The target is restriction endonuclease subunit S from Alphaproteobacteria, possibly a single domain of it: MRLLRGINVGVGEVRWEPENTVRWTRKADDKLDAWELQAGDLVLGMDRPWISSGVRVAVMQEDDVPSLLLQRVAALRTHQGLVPPFLYRQLQSEAFVHHFLPETTGVSVPHISPSQIGSFVITVPPEEEQQEIVEHIDEQIRQFGELEAEAERAITLLQERRSALISAAVTGKIDLRDTTSNSTEAA

The starting binder is a nanobody, numbered sequentially along its chain: EVQLVESGGGLVRAGGSLRLSCAASLRTFSFLFYAFGWFRQDPGKEREFVAAISGYTGRTSYPDSVKGRFTISKDNARNAVYLQMNNLKPEDTAVYYCAVWRYYYRYSESPDYWGQGTQVTVSS

This is the structural model for those sequences.
Amino acid sequence: MRLLRGINVGVGEVRWEPENTVRWTRKADDKLDAWELQAGDLVLGMDRPWISSGVRVAVMQEDDVPSLLLQRVAALRTHQGLVPPFLYRQLQSEAFVHHFLPETTGVSVPHISPSQIGSFVITVPPEEEQQEIVEHIDEQIRQFGELEAEAERAITLLQERRSALISAAVTGKIDLRDTTSNSTEAA
Amino acid sequence: EVQLVESGGGLVRAGGSLRLSCAASLRTFSFLFYAFGWFRQDPGKEREFVAAISGYTGRTSYPDSVKGRFTISKDNARNAVYLQMNNLKPEDTAVYYCAVWRYYYRYSESPDYWGQGTQVTVSS
């Protein structure tokens, strides 16, 4: 049975790279049932819980189970009235990150605790509104992804153009130096 | 409104394979909130459940008639669902429909949205 450690929790996904996967052999009466993860559980790394690409929170998938929760990963399960996709998007928000920050200016928050996570307050609307909010958020995420792809293509094209201009200038500069006694830098 | 477009149907010999695709409309929709499935229908009969997958957990379900031969999968980035059909038999011949449940946890209810269907024919 795999052990879910902080290194396995990425931004939006659980990763089981062979070099990072640790296993535990369950025994009868080992009393580990309370630590078993289920598909649909939200898992959050409590050490360095966010990075430049986002909050290290993910949804346990069917192929991520069976597995056991370890100490530096929090597991969250929803109860009646709170739909898991809605909570997932709340945990990815700047409001969640800000919940931990404002007490020390300029200091990175390297660790968070279960009690700090549990004190994060959210407004829970009716389930139909939760769905509408998640749908809106996901449409915005898709639109940002399209804009990012466009920007990356433009940067690539500009980099290629710059390289071609440098190459042309270098070739022309070499030719001018070969044909003249005075070296002149071309722009 | 969710719109469903199926592709990948056709004629194949017994023992062969096909991969069906179902692309969901990108508008007004979160892949995480929905479950997806495939049904099939012989003329004059009710639609038969073939496979389902949760958009949220990736949990799958199959009847015994296709278990081990058919695999449903999802691609969240493309809002697409696939049905890989291996070791096809003449009795798998049917119109295959993509279907969507509005809530990922309501598998047992009838689907909320249906595609137009794609014909799969397995020759002996």

The site has two parts. The binder's CDR2 meets a largely nonpolar patch around target Val59, Pro84 and Pro85, while CDR1 and CDR3 reach a target helix bearing Gln131, Val134, Glu135 and Asp138. All structures and binding effects here come from calculation, not experiment. Each mutant is built on, and compared with, the best design so far: the incumbent. Swaps always name binder residues.

## Mutant 1: R59H, R102S

Binder Arg59 rests against target Glu62, and binder Arg102 against target Gln131. With R59H and R102S, predicted binding is greatly diminished. No reliable pose emerges, so contacts cannot explain the loss, though removing two positive charges may suit this acidic site poorly.

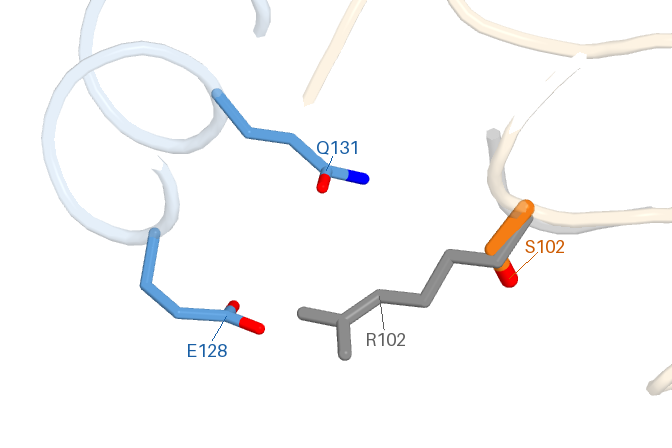
R102S is overlaid on the earlier pose, old side chain gray and new orange, with target Glu128 and Gln131 in blue. Only one of the repeated predictions is pictured each time, with dashes for its possible hydrogen bonds; only those that persist from model to model count as bonds in the text.

## Mutant 2: Y56I, Y104R

Binder Tyr56 lies on target Gly40, Val59, Pro84 and Pro85, and binder Tyr104 also touches that last proline. Calculations indicate that Y56I with Y104R strongly disfavors complex formation. The binder cannot be placed with confidence; perhaps the prolines need flat rings against them.

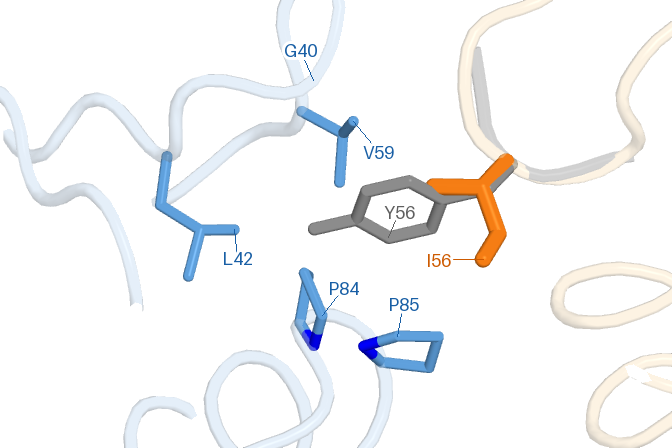
Y56I is overlaid on the earlier pose near target Val59, Pro84 and Pro85.

## Mutant 3: Y56F, Y103N

Y56F removes the hydroxyl from the ring on the nonpolar patch, and Y103N replaces a ring touching target Gln131. Applied to the incumbent, the pair is predicted to favor binding, and both swaps are kept.

Binder Phe56 now reaches target Tyr88, and binder Asn103 hydrogen-bonds to target Gln131. Binder Phe31 also gains target Asp138 and Glu139. Each swap plausibly matches its surroundings better, but neither can be credited alone.

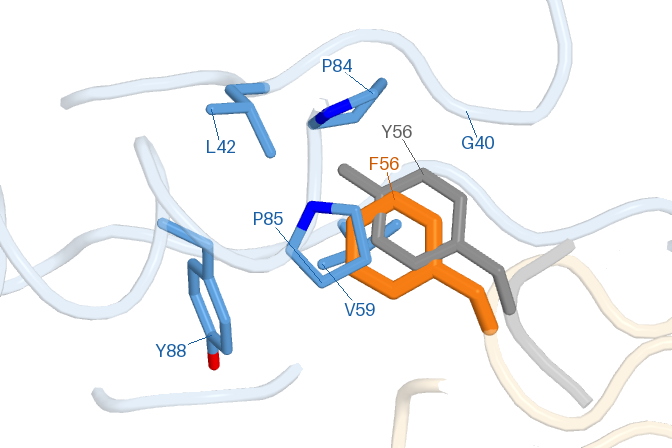
Y56F is shown among target Val59, Pro84, Pro85 and Tyr88.

## Mutant 4: F56V, Y105V

Valines replace binder Phe56, on the nonpolar patch, and binder Tyr105, on target Val83. In silico, this should sharply lower affinity. There is no dependable pose, but valine may be too short to span the patch.

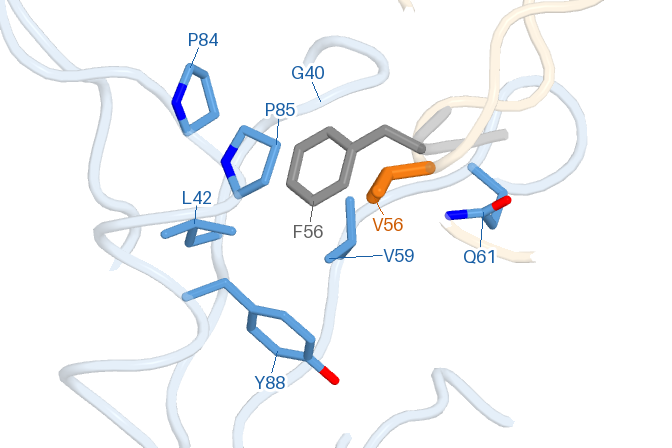
F56V is overlaid on the earlier pose near target Val59, Pro85 and Tyr88.

## Mutant 5: F33A, Y34R

Binder Phe33 touches target Val83, Pro85, Gln131 and Val134, while binder Tyr34 leans on target Glu135. F33A with Y34R seems, in the model, to diminish affinity.

Binder Arg34 forms a salt bridge with target Glu135, but the alanine only grazes the surface, and binder Phe31 and Leu32 lose their contacts with target Asp138. The new charge pair apparently cannot offset a loosened CDR1.

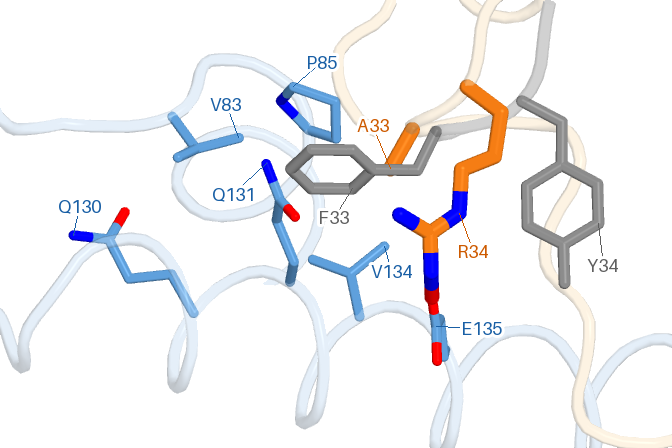
F33A and Y34R are shown with target Pro85, Val134 and Glu135.

## Mutant 6: L32F, R102H

Binder Leu32 nestles among target Pro85, Tyr88, Arg89 and Val134. Binder Arg102 makes a salt bridge to target Glu135 and a backbone hydrogen bond to target Gln131. With L32F and R102H, computed binding falls steeply.

The phenylalanine retains only target Pro85 and Tyr88, and the histidine makes no lasting contact. A poorly fitting ring and the lost salt bridge could both contribute.

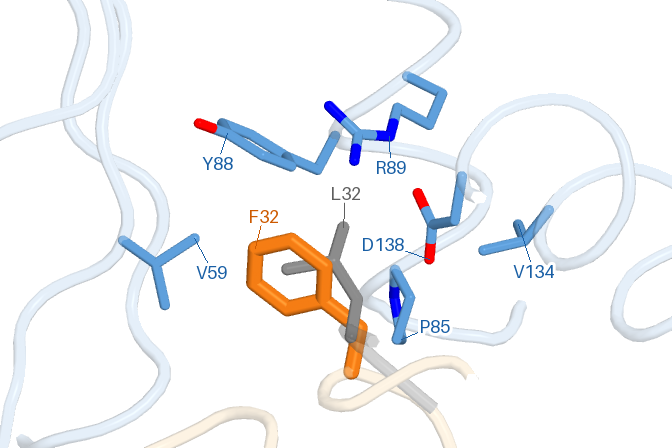
L32F is shown with target Pro85, Tyr88, Arg89 and Val134.

## Mutant 7: R27Y, F31K

Binder Arg27 touches target Arg142 and pairs with target Glu146; binder Phe31 covers target Asp138 and Glu139. Calculations indicate that R27Y with F31K heavily disfavors the complex. The pose is unresolved, leaving the cause open, although lysine looks like a natural partner for those acids.

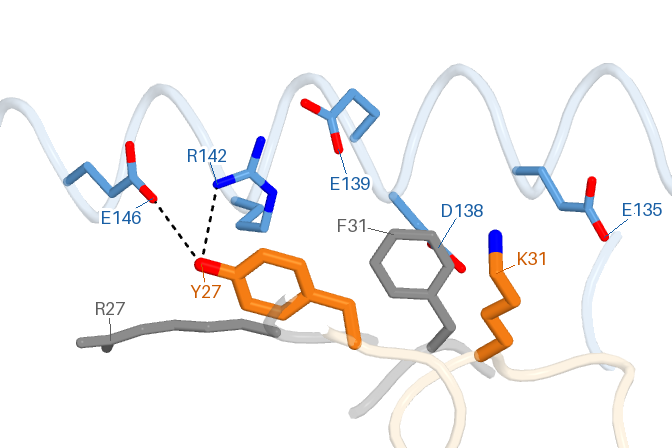
R27Y and F31K are shown with target Asp138, Glu139, Arg142 and Glu146.

## Mutant 8: T57L, R102S

Binder Thr57 touches target Ala39 and Gly40 and bonds backbone to backbone with target Glu62, while binder Arg102 holds its salt bridge. Applied to the incumbent, T57L with R102S is expected to disfavor binding severely. No convincing pose results. Every mutant lacking this arginine has fared badly so far, which casts suspicion on R102S.

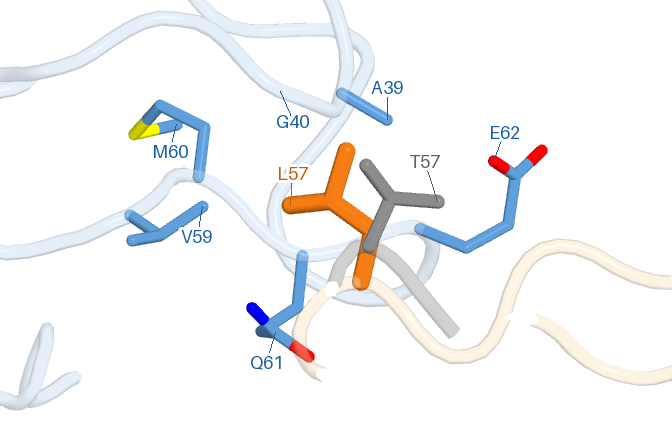
T57L is overlaid on the earlier pose near target Ala39, Gly40 and Glu62.

## Mutant 9: F56Y, Y104W

F56Y restores the hydroxyl at the nonpolar patch, and Y104W enlarges the ring on target Pro85. Together they seem to diminish modelled affinity.

Binder Tyr56 hydrogen-bonds to the backbone of target Gly40, and other hydrogen bonds appear. However, the tryptophan finds no stable partner and binder Phe31 loses its hold on the helix. Packing may matter more here than added polar bonds.

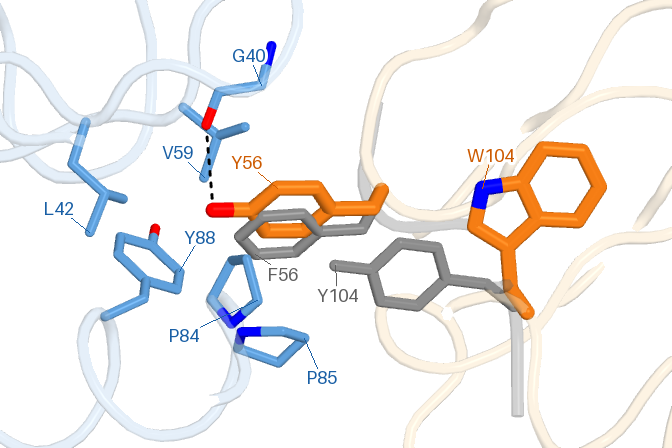
F56Y and Y104W are shown with target Gly40, Val59 and Pro85.

## Mutant 10: F31R, F56W

Arginine replaces binder Phe31, over target Asp138 and Glu139, and tryptophan replaces binder Phe56 on the nonpolar patch. In silico, affinity should drop sharply. Without a trustworthy pose, crowding by tryptophan and lost helix packing remain guesses.

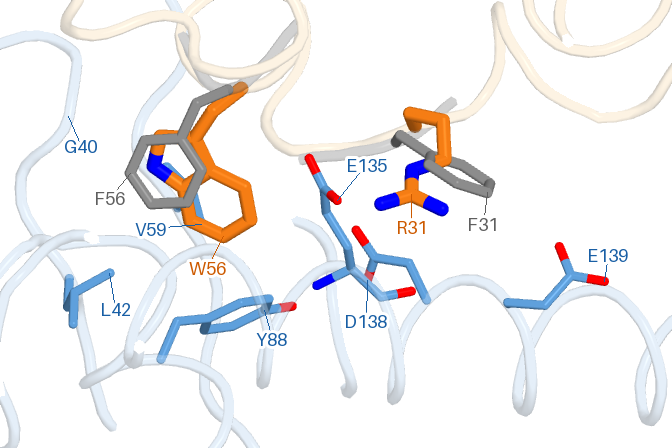
F56W and F31R are overlaid on the earlier pose with target Val59, Tyr88, Asp138 and Glu139.

## Mutant 11: L32Y, R106I

Binder Leu32 sits against target Tyr88 and its neighbors, whereas binder Arg106 merely brushes target Glu127. With L32Y and R106I, predicted binding is much diminished. The placement is uncertain, but together with L32F this suggests that position 32 accommodates rings poorly.

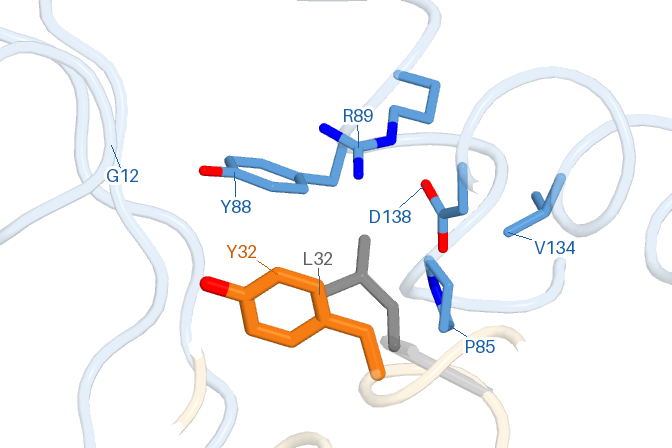
L32Y is shown with target Pro85, Tyr88 and Arg89.

## Mutant 12: T57E, E109S

Binder Thr57 lies on target Ala39 and Gly40, while binder Glu109 has no persistent contact. Calculations indicate that T57E with E109S favors complex formation, making this the incumbent.

Binder Glu57 keeps the threonine's contacts, and the serine stays unengaged. Binder Phe56 gains target Gly40 and binder Lys74 bonds to target Gln61, while some packing elsewhere is lost. These mixed changes do not clearly explain the gain.

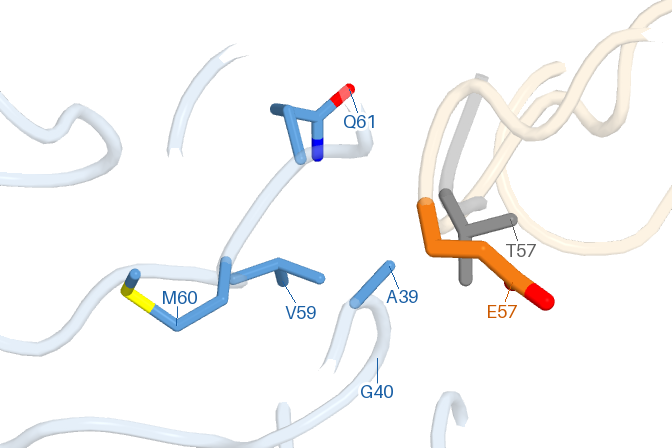
T57E is shown with target Ala39, Gly40 and Gln61.

## Mutant 13: E57K, Y105N

E57K reverses the charge beside target Ala39 and Gly40, and Y105N replaces a ring skimming target Leu82, Val83 and Pro84. Applied to the incumbent, they are predicted to disfavor binding strongly. No firm pose shows why; acidic target residues nearby evidently do not guarantee a gain from lysine.

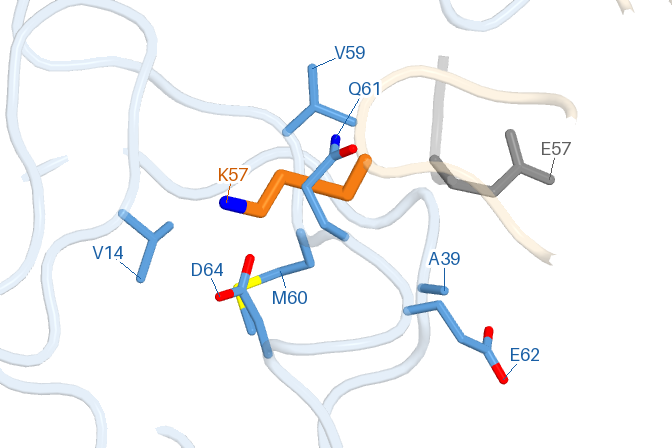
E57K is overlaid on the earlier pose near target Ala39, Glu62 and Asp64.

## Mutant 14: F33A, Y105S

Binder Phe33 still touches target Val83, Pro85, Gln131 and Val134, and binder Tyr105 remains peripheral. F33A with Y105S seems to enhance computed affinity, and both swaps are carried forward.

The backbone of binder Ala33 hydrogen-bonds to target Gln131 and Asp138, binder Phe31 gains target Glu139 and Arg142, and the serine has no regular partner. Alanine may let CDR1 settle closer to the helix. It does not do so in mutant 5, which points to Y34R there, although the backgrounds differ.

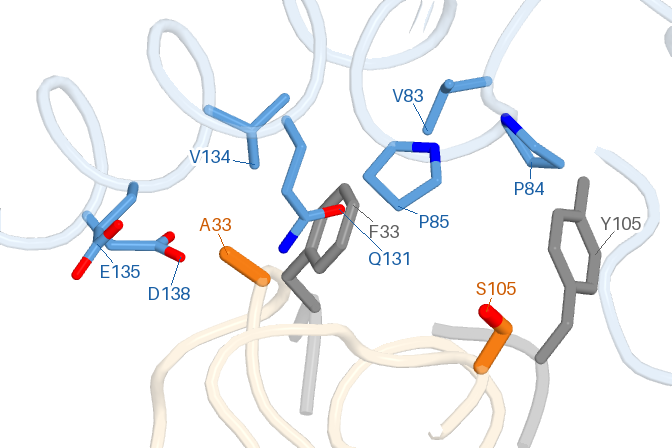
F33A and Y105S are shown with target Val83, Gln131, Val134 and Asp138.

## Mutant 15: R27Q, Y34R

Binder Arg27 rests on target Arg142, and binder Tyr34 both touches and hydrogen-bonds to target Glu135. In silico, R27Q with Y34R should greatly lower affinity. No credible pose is available, but another setback involving Y34R suggests that charge cannot replace the tyrosine's fit.

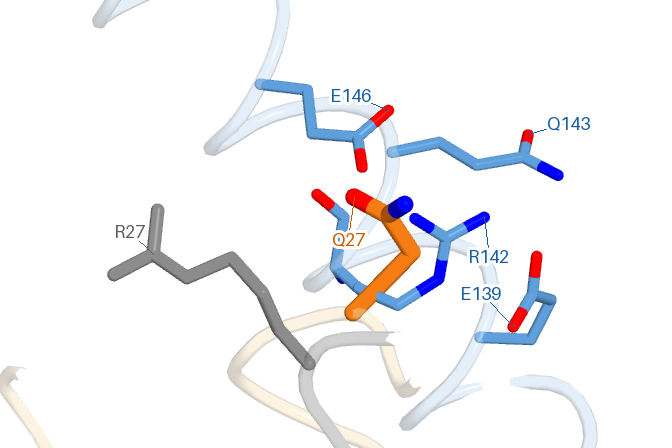
R27Q is overlaid on the earlier pose near target Arg142 and Glu146.

## Mutant 16: F31L, R102H

Binder Phe31 spans target Asp138, Glu139 and Arg142, and binder Arg102 pairs with target Glu135. With F31L and R102H, predicted binding is far weaker. The pose is too uncertain to read, though leucine's smaller surface and histidine's usual lack of charge are plausible causes.

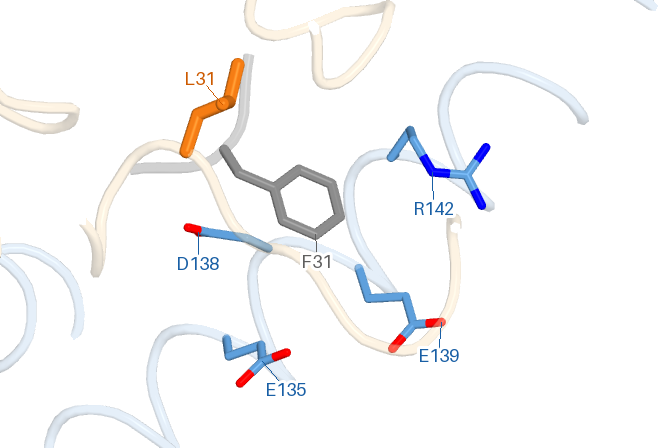
F31L is shown with target Asp138, Glu139 and Arg142.

## The resulting design

Mutant 14 is the overall best, carrying F33A, Y56F, T57E, Y103N, Y105S and E109S. It is predicted to bind far better than the start, with moderate confidence in its interface.

Its sequence is: EVQLVESGGGLVRAGGSLRLSCAASLRTFSFLAYAFGWFRQDPGKEREFVAAISGFEGRTSYPDSVKGRFTISKDNARNAVYLQMNNLKPEDTAVYYCAVWRNYSRYSSSPDYWGQGTQVTVSS

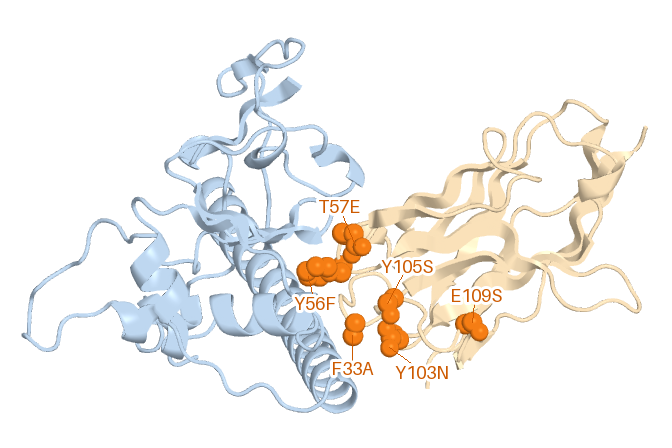
The final complex shows the target in pale blue, the binder in pale orange and the changed side chains as orange spheres.

Because the swaps come in pairs, single-position preferences are inferences. On the target's nonpolar patch, the predictions favor binder Phe56 and Tyr104. Beside them, binder position 57 supplies a backbone bond and accepts threonine or glutamate.

Along the target's acidic helix, they favor a close-fitting CDR1: an aromatic ring at 31, leucine at 32, a small residue at 33 and tyrosine at 34. Binder Arg102 adds the salt bridge to target Glu135, while binder positions 103 and 105 can be small and polar.

The predictions argue against rings at binder position 32, aliphatic residues or tryptophan at 56, and replacing Arg27 or Arg102. They also discourage adding positive charge simply because the site is acidic: every mutant that introduces lysine or arginine is predicted to bind worse.